# Side-chain swaps in an antibody Fv against ribose 5-phosphate isomerase

Target, ribose 5-phosphate isomerase from Clostridium: MYNADKYKKIIDIICSIKGIDENELCKILKDKDLKYLLFLFLKKYKCDNLERISRDFFINNKKVVNYNFRKAQEKLLINSQFREIYFEIEKEIEK

Starting Fv, numbered sequentially along each chain: VH: DVQLQESGPGLVKPSQSLSLTCTVTGYSITSAFFLNWIRQFPGNKLEWMGYIDLFGSISYNPSLKSRISITRDTSKNQFFLQLNSVTTEDTATYYCAITYFSTSYWGQGTLVTVSA VL: DIVLTQSPTIMSVSPGEKVTLTCSASSSVSTGFLYWYQQKPGSSPKVWIYSASNLASGVPARFSGSGSGTSYSLTISSMEAEDAASYFCLQISSGRWTFGGGTKLELK

Predicted complex (target, then binder):
Amino acid sequence: MYNADKYKKIIDIICSIKGIDENELCKILKDKDLKYLLFLFLKKYKCDNLERISRDFFINNKKVVNYNFRKAQEKLLINSQFREIYFEIEKEIEK
Amino acid sequence: DVQLQESGPGLVKPSQSLSLTCTVTGYSITSAFFLNWIRQFPGNKLEWMGYIDLFGSISYNPSLKSRISITRDTSKNQFFLQLNSVTTEDTATYYCAITYFSTSYWGQGTLVTVSA
Amino acid sequence: DIVLTQSPTIMSVSPGEKVTLTCSASSSVSTGFLYWYQQKPGSSPKVWIYSASNLASGVPARFSGSGSGTSYSLTISSMEAEDAASYFCLQISSGRWTFGGGTKLELK
């Protein structure tokens, strides 16, 4: 049986780094770097549909999602330490 | 190939500080989700002492928080444990470990005995 | 803090028998943060099962993990001699790691 849904895996990995429990997902949004990493990976793996995001993060506005993704891309281009963190998380997702 | 190796004194007197070094080869410590210190008491009980995370932030076991310090030196690819004010109850085998999800790299462990 | 209880401390089983090791938590633990480690005498621990049910790389398919809430299990469908080891559960909550006391699994 094939199931390529990366959404839960992305959430689990980001949560595990900072010890965020599954009932505390909104804490990801309170940390700018975690929020940026979240949106970068949700977009990368095409898991960014508004239904899932609104359910778990209470974000009902696609403009907010797109804004944060754009800011995250800017940081990824400018900040080498953030890029290294991004690549290490990406490697774990791809396992 | 990835290797972690603990080093430091095997015997420490009560009330002194225990200091250990983990030397990592074949793996960059800046790539680790967690750089852990974990100890195993006589009788095999494991205790997590603390870690440095991928962001460079620290988390300590609350039972040790007043006595423990974990640091790293990325230029030497090493990370360190300091445990202050030791007692005979701190006698254990000390491990450094990079372990999370399916990743599991541990040192072979070093016995530290706290004795007068 | 959460306490993880593993009983019994020692379990002896014959080759080919089904083995179930249990890990009981004093309060609910997320399945995403529940791990099992295997340790053989003279060696350091290594991850065996992560996120309650995922086998680590190289772990034989006869192993499985299950559970939720306060009750988790590691199962071996048919005991092999190489499976004799100590098994520890681990949970992560609020950035803190807690190990269970371990079960030593022996070949009868």
């Amino acid at each position: 049986m094939y199931n390529a849904d990366k959404y839960k895996k992305i959430i689990d990995i980001i949560c595990s780094i900072k010890g965020i429990d599954e009932n505390e997902l909104c804490k990801i949004l309170k940390d700018k770097d975690l929020k940026y990493l979240l949106f970068l990976f949700l977009k990368k793996y095409k898991c960014d549909n508004l239904e899932r995001i609104s359910r778990d993060f209470f974000i009902n506005n696609k403009k907010v999602v797109n804004y944060n993704f754009r800011k995250a891309q800017e940081k990824l281009l400018i900040n080498s330490q953030f890029r290294e963190i991004y690549f290490e998380i990406e490697k774990e997702i791809e396992k | 190939d990835v290797q972690l190796q603990e080093s430091g004194p095997g015997l420490v007197k009560p009330s002194q500080s225990l200091s250990l070094t983990c030397t990592v080869t074949g793996y960059s410590i800046t790539s680790a989700f967690f750089l852990n210190w974990i100890r195993q008491f006589p009788g095999n009980k494991l205790e997590w002492m603390g870690y440095i995370d991928l962001f460079g932030s620290i988390s300590y076991n609350p039972s040790l928080k007043s006595r423990i310090s974990i640091t790293r030196d990325t230029s030497k690819n090493q990370f360190f444990l300091q445990l202050n004010s030791v007692t005979t109850e701190d006698t254990a085998t000390y491990y450094c470990a990079i372990t999370y999800f399916s990743t599991s790299y541990w040192g072979q462990g070093t016995l530290v005995t706290v004795s007068a | 803090d959460i306490v993880l209880t593993q009983s019994p401390t020692i379990m002896s089983v014959s080759p080919g028998e089904k083995v179930t090791l249990t890990c009981s938590a004093s309060s609910s633990v997320s399945t995403g943060f529940l791990y099992w480690y295997q340790q053989k005498p003279g060696s350091s621990p290594k991850v065996w099962i992560y996120s309650a049910s995922n086998l680590a790389s190289g772990v034989p398919a006869r192993f499985s993990g299950s559970g939720s809430g306060t009750s988790y299990s590691l199962t071996i469908s048919s005991m092999e001699a190489e499976d004799a080891a100590s098994y520890f559960c681990l949970q992560i909550s609020s950035g803190r790691w807690t190990f269970g006391g371990g079960t030593k699994l022996e070949l009868k």

All structures and binding outcomes here are computed predictions, not measurements.

## Round 1: heavy-chain S to A at position 57

What follows from changing S to A at heavy-chain position 57?

Prediction: Computed binding goes down sharply. In CDR-H2, S57 hydrogen-bonds to target K18. Alanine lacks the hydroxyl, and the variant cannot be placed reliably on the target, suggesting that this bond helps anchor the loop.

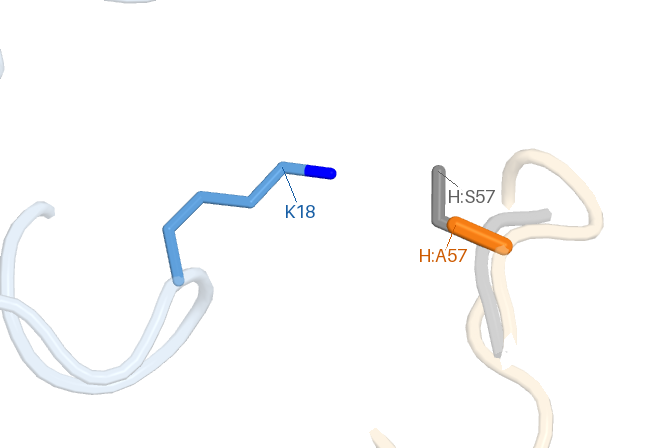
Heavy-chain S to A at position 57, overlaid on the earlier pose, with the old side chain gray, the new one orange and target K18 blue. In every panel, a dashed line is a polar contact in that particular model; the discussion ignores those that don't recur across predictions.

## Round 2: heavy-chain L to N at position 54

How does L to N at heavy-chain position 54 fare?

Prediction: The calculation strongly disfavors it. L54, in CDR-H2, rests against target I17, I85, E88 and I89. No dependable binding mode emerges with asparagine, whose polar amide probably suits this isoleucine-rich patch poorly.

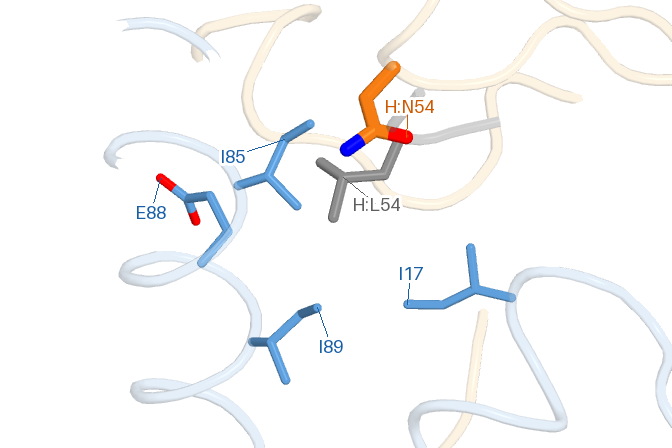
Heavy-chain L to N at position 54, overlaid on the earlier pose beside target I17, I85, E88 and I89.

## Round 3: heavy-chain Y to V at position 100

What does Y to V at heavy-chain position 100, in CDR-H3, do?

Prediction: It is expected to hurt badly. Y100 only grazes target E92, yet valine leaves the complex poorly defined. That marginal contact does not explain the loss; the ring may support the loop's shape.

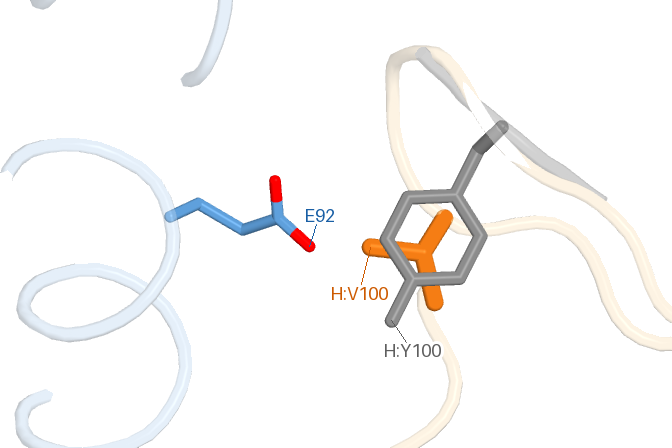
Heavy-chain Y to V at position 100, with target E92.

## Round 4: heavy-chain F to Y at position 34, light-chain S to D at position 30

What if heavy-chain F to Y at position 34 accompanies light-chain S to D at position 30?

Prediction: The modelled interface deteriorates severely, with no trustworthy placement. In the baseline, heavy-chain F34 (CDR-H1) contacts target I17, and light-chain S30 (CDR-L1) hydrogen-bonds to target E22. Aspartate could repel that glutamate and tyrosine could crowd the isoleucine, but this round cannot separate them.

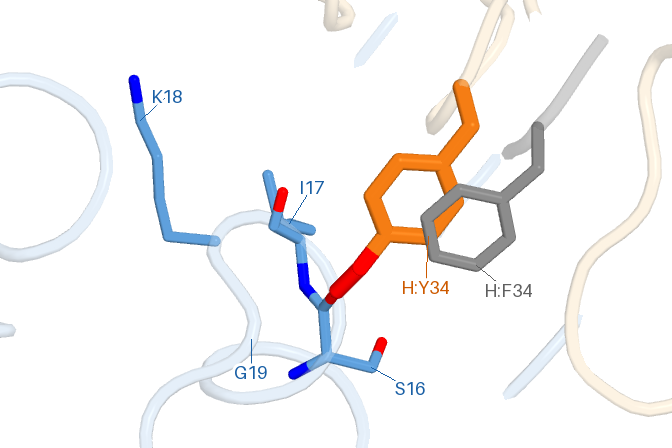
Heavy-chain F to Y at position 34, with target S16, I17, K18 and G19.

## Round 5: heavy-chain F to E at position 55, light-chain I to Y at position 92

How do heavy-chain F to E at position 55 and light-chain I to Y at position 92 fare together?

Prediction: The variant is predicted to bind far more weakly, and its orientation is uncertain. Heavy-chain F55 (CDR-H2) nestles among target I17, K18, L34, L37 and I85, while light-chain I92 (CDR-L3) makes no lasting contact. Burying a charge in that largely hydrophobic site is a plausible cost, though either swap may contribute.

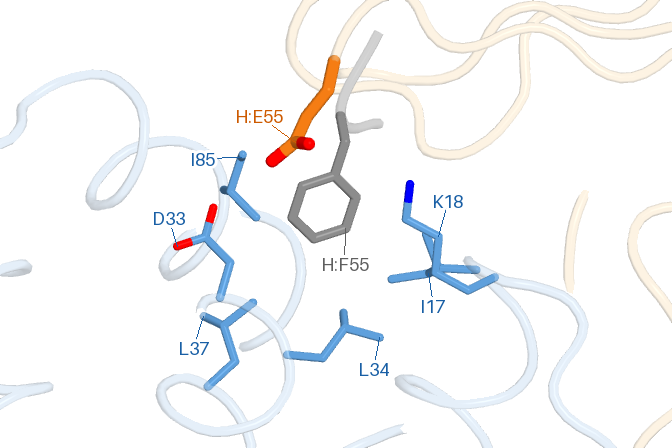
Heavy-chain F to E at position 55, overlaid on the earlier pose near target I17, K18, L34, L37 and I85.

## Round 6: heavy-chain L to I at position 54

What comes of L to I at heavy-chain position 54?

Prediction: The modelled interface improves, and this becomes the baseline. I54 keeps target I85 and E88 but gives up I17 and I89. Elsewhere, light-chain S94 gains hydrogen bonds to target D21, and heavy-chain F33 leaves target I13. Isoleucine stays hydrophobic but branches nearer the backbone, which may let the Fv sit differently.

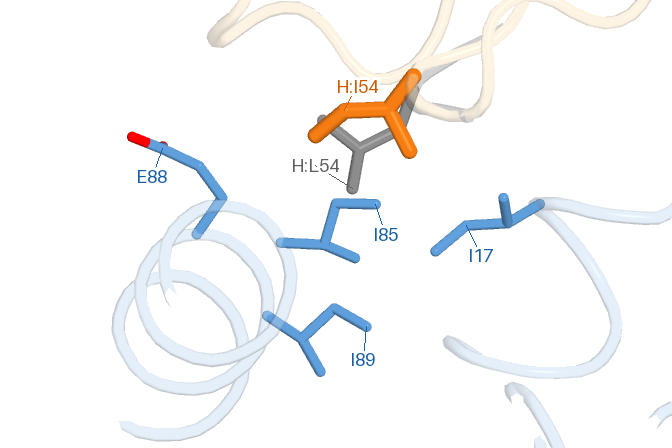
Heavy-chain L to I at position 54, with target I17, I85, E88 and I89.

## Round 7: heavy-chain T to R at position 30

Does T to R at heavy-chain position 30, in CDR-H1, matter?

Prediction: Computed binding drops steeply. T30 has no consistent target partner in the baseline, so lost contacts offer no explanation. The arginine variant has no reliable placement; perhaps its length disturbs the loop.

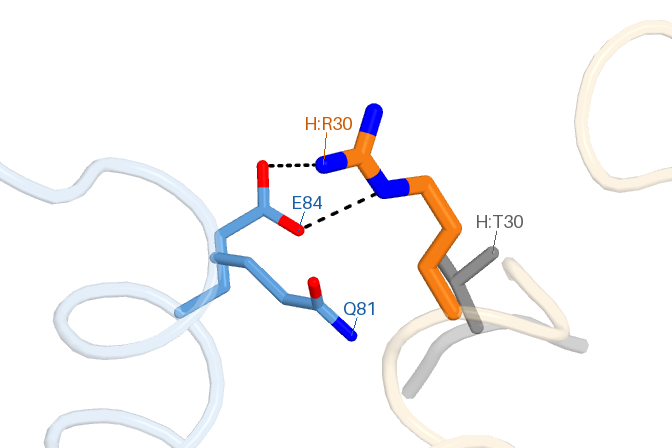
Heavy-chain T to R at position 30, with target Q81 and E84.

## Round 8: heavy-chain F to Y at position 34

What does F to Y at heavy-chain position 34 do alone?

Prediction: It is heavily disfavored by the calculation. F34 lies against target I17, and with tyrosine no convincing complex forms. The only addition is a hydroxyl, which this spot may accommodate poorly.

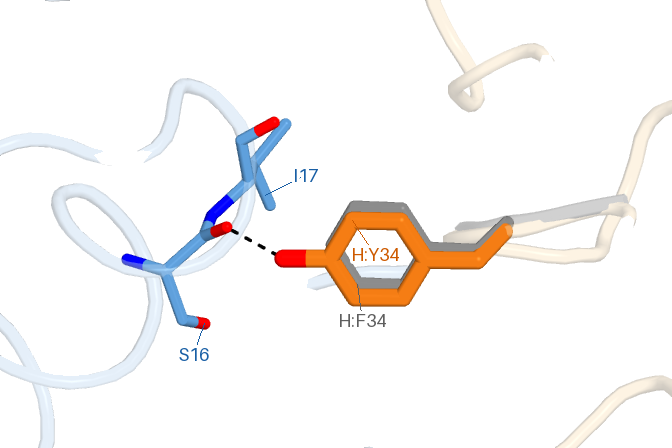
Heavy-chain F to Y at position 34, with target S16 and I17.

## Round 9: light-chain G to A at position 95

How does CDR-L3 take G to A at light-chain position 95?

Prediction: The swap is expected to help and joins the baseline. G95 shares a backbone hydrogen bond with target G19, whereas A95 only brushes target K18 and G19. Light-chain S94 also loses its bonds to target D21, and light-chain S30 its packing against target E22. These losses cannot explain the gain; alanine may steady the loop by limiting backbone freedom.

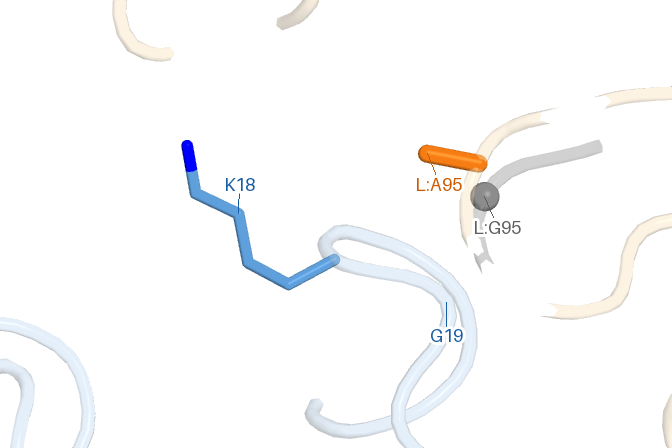
Light-chain G to A at position 95, with target K18 and G19.

## Round 10: heavy-chain S to G at position 31, I to Y at position 54

What happens when the heavy chain takes S to G at position 31 and I to Y at position 54?

Prediction: Much weaker binding is predicted, with no settled arrangement. S31 (CDR-H1) hydrogen-bonds to target E88, and heavy-chain I54 meets target I85 and E88. Glycine removes the hydroxyl, and tyrosine may be too bulky against this helix; their separate shares are unknown.

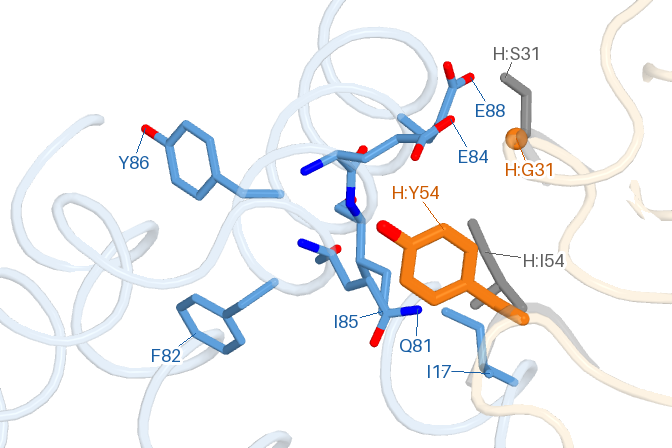
Heavy-chain S to G at position 31 and I to Y at position 54, overlaid on the earlier pose near target I17, E84, I85 and E88.

## Round 11: heavy-chain F to Y at position 55

Which way does F to Y at heavy-chain position 55 move the design?

Prediction: Computed binding falls a long way, and the complex becomes uncertain. Tyrosine keeps the ring, but its hydroxyl probably fits poorly among target I17, L34, L37 and I85, where phenylalanine sits.

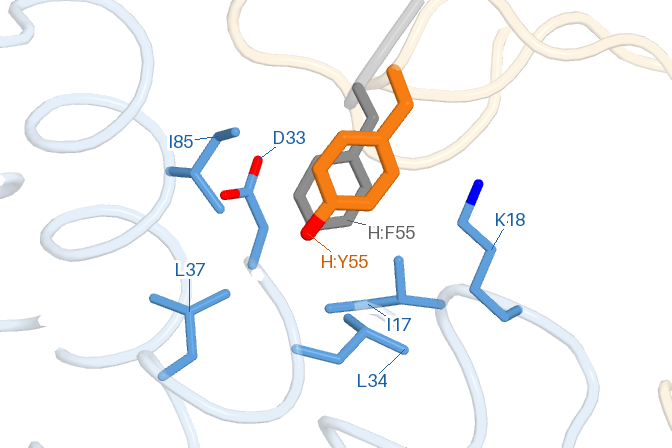
Heavy-chain F to Y at position 55, with target I17, K18, L34, L37 and I85.

## Round 12: heavy-chain F to L at position 34

What about F to L at heavy-chain position 34?

Prediction: The modelled interface deteriorates greatly. Leucine scarcely reaches target I17, which the ring pressed against. Heavy-chain Y51 and D53 pick up contacts with that residue, and light-chain A95 gains a backbone bond to target G19, without making up the loss. The position seems to need phenylalanine's shape as well as its hydrophobicity.

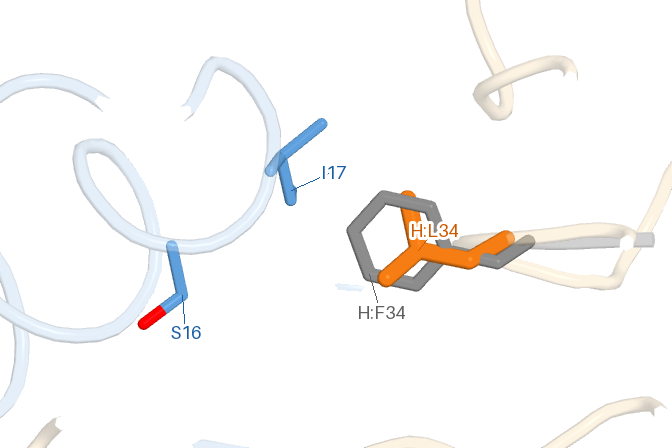
Heavy-chain F to L at position 34, with target S16 and I17.

## Round 13: heavy-chain F to L at position 101, light-chain G to N at position 32

What results from heavy-chain F to L at position 101 with light-chain G to N at position 32?

Prediction: Computed binding goes up, and both swaps enter the baseline. In CDR-H3, L101 keeps target E92 but releases target I13 and S16, while heavy-chain Y100 gains a hydrogen bond to that serine. In CDR-L1, G32 merely skimmed target S16; N32 lies against target D12 and hydrogen-bonds to its backbone. The new polar contacts may outweigh the lost packing, but neither swap can be credited alone.

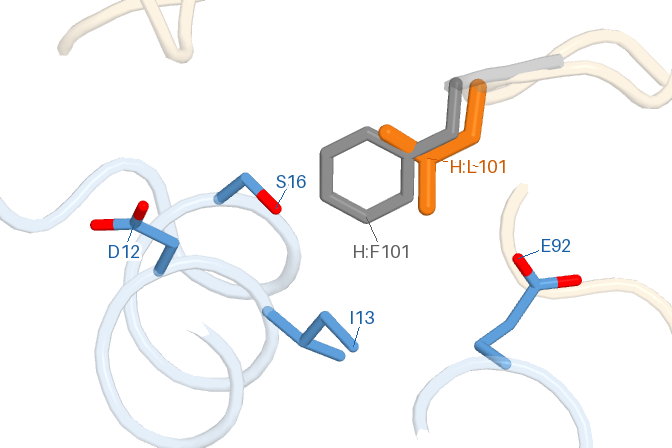
Heavy-chain F to L at position 101, with target D12, I13, S16 and E92.

## Round 14: heavy-chain F to Y at position 34, I to L at position 54

How does the design respond to heavy-chain F to Y at position 34 plus I to L at position 54?

Prediction: The pair is expected to hurt greatly. Y34 retains target I17 and bonds to the backbone of target S16, while heavy-chain L54 adds target I89. Heavy-chain F33 trades target E88 for I13, and light-chain N32 shifts its bond from the backbone of target D12 to the side chain. Both incoming residues were the less favored choice earlier, so both may contribute.

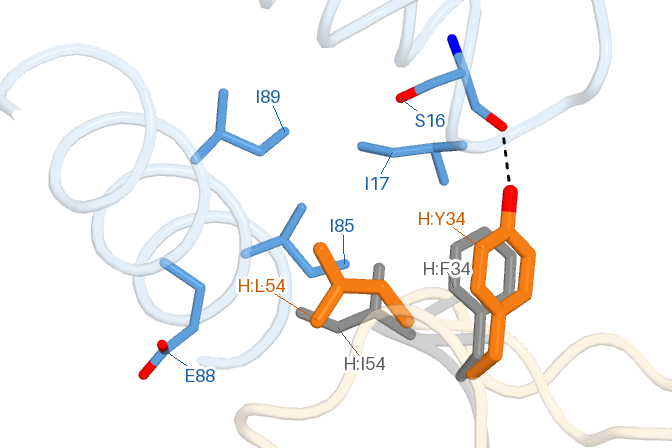
Heavy-chain F to Y at position 34 and I to L at position 54, with target S16, I17, I85, E88 and I89.

## Round 15: light-chain N to S at position 32, A to G at position 95

What is the effect of light-chain N to S at position 32 with A to G at position 95?

Prediction: This design is predicted to bind more weakly. S32 bonds to target K8 and D12 but loses the backbone bond, and light-chain G95 only grazes target G19. Light-chain S93 and S94 gain bonds to target D21, yet S94 loses its backbone bond to target G19, and light-chain F33 leaves target I20 and D21. Lost packing and a looser loop may outweigh the added bonds.

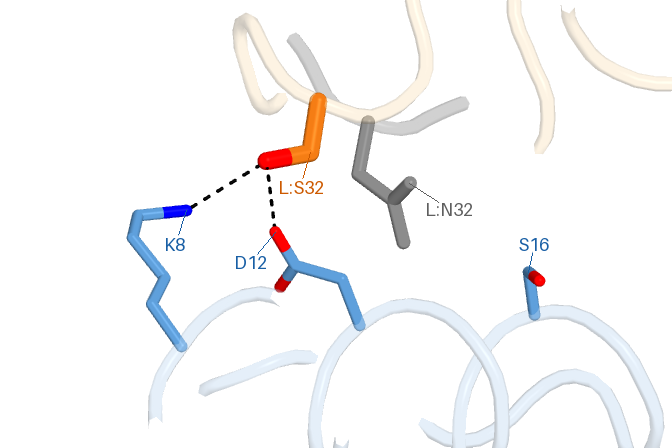
Light-chain N to S at position 32, with target K8, D12 and S16.

## Round 16: heavy-chain F to K at position 55

How does F to K at heavy-chain position 55 turn out?

Prediction: It is strongly disfavored by the calculation, which finds no dependable fit. Lysine removes the ring from the hydrophobic site and would bring positive charge near target K18. As with glutamate and tyrosine, polarity appears unwelcome here.

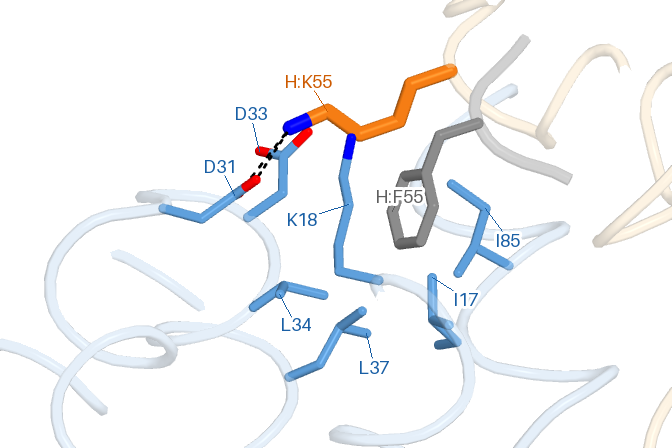
Heavy-chain F to K at position 55, with target I17, K18, D33, L34, L37 and I85.

## Round 17: heavy-chain D to N at position 53, F to Y at position 55

What do heavy-chain D to N at position 53 and F to Y at position 55 do together?

Prediction: Computed binding plunges. In CDR-H2, the salt bridge from D53 to target K18 gives way to an N53 bond with the backbone of target I17. Heavy-chain S57 also loses its bond to the lysine, and heavy-chain Y55 no longer touches target L37. The weakened hold on the lysine may matter, but tyrosine alone was already costly.

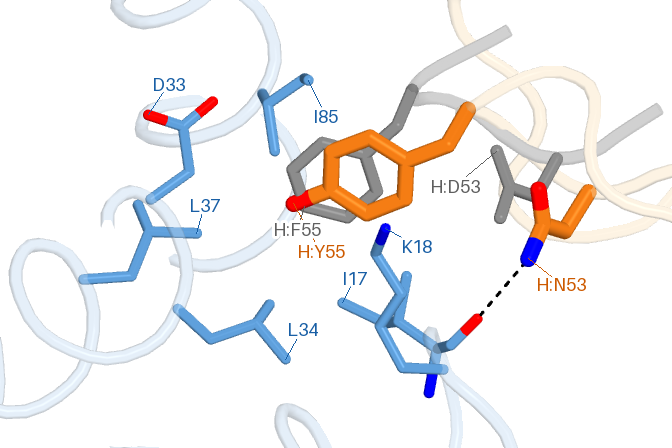
Heavy-chain D to N at position 53 and F to Y at position 55, with target I17, K18, L34, L37 and I85.

## Round 18: heavy-chain F to Y at position 34

How does F to Y at heavy-chain position 34 fare alone on the present baseline?

Prediction: The modelled interface again deteriorates severely. Y34 still meets target I17 and adds hydrogen bonds to the backbone of target S16 and I17, while light-chain N32 switches to the side chain of target D12. The contacts do not explain so large a loss; burying the hydroxyl may cost more than its bonds return.

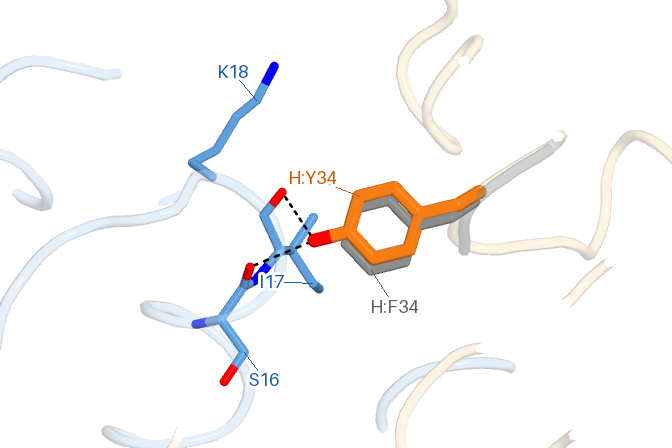
Heavy-chain F to Y at position 34, with target S16, I17 and K18.

## The resulting design

The best design comes from round 13 and is predicted to bind far more tightly than the start. It carries heavy-chain L to I at position 54 and F to L at position 101, with light-chain G to N at position 32 and G to A at position 95.

Its sequence: VH: DVQLQESGPGLVKPSQSLSLTCTVTGYSITSAFFLNWIRQFPGNKLEWMGYIDIFGSISYNPSLKSRISITRDTSKNQFFLQLNSVTTEDTATYYCAITYLSTSYWGQGTLVTVSA VL: DIVLTQSPTIMSVSPGEKVTLTCSASSSVSTNFLYWYQQKPGSSPKVWIYSASNLASGVPARFSGSGSGTSYSLTISSMEAEDAASYFCLQISSARWTFGGGTKLELK

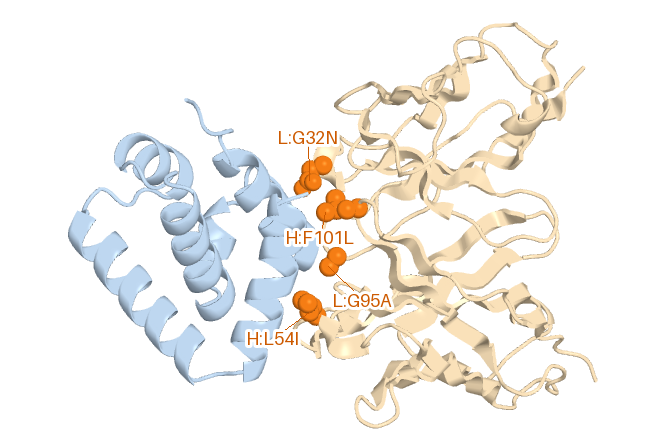
The whole final complex, with the target pale blue, the binder pale orange and the changed side chains as orange spheres.

## What this target wants from a binder

The predictions favor closely fitted nonpolar side chains around target I17 and I85: phenylalanine at heavy-chain positions 34 and 55, and isoleucine at 54. Heavy-chain F33 and light-chain F33 add packing, though neither was varied.

Around that core, they favor keeping polar partners: heavy-chain D53 and S57 for target K18, heavy-chain T30 and S31 for target E84, with S31 also reaching target E88, and heavy-chain Y100 for target S16. Alanine is preferred to glycine at light-chain position 95, next to the backbone bond between light-chain S94 and target G19. Heavy-chain L101 against target E92 and light-chain N32 against target D12 are favored as a pair.

The predictions argue against putting charges, amides or hydroxyls into the core, shrinking heavy-chain F34 or Y100, and placing arginine at heavy-chain position 30. Extra hydrogen bonds alone are a poor guide, since several variants gain them while computed binding goes down.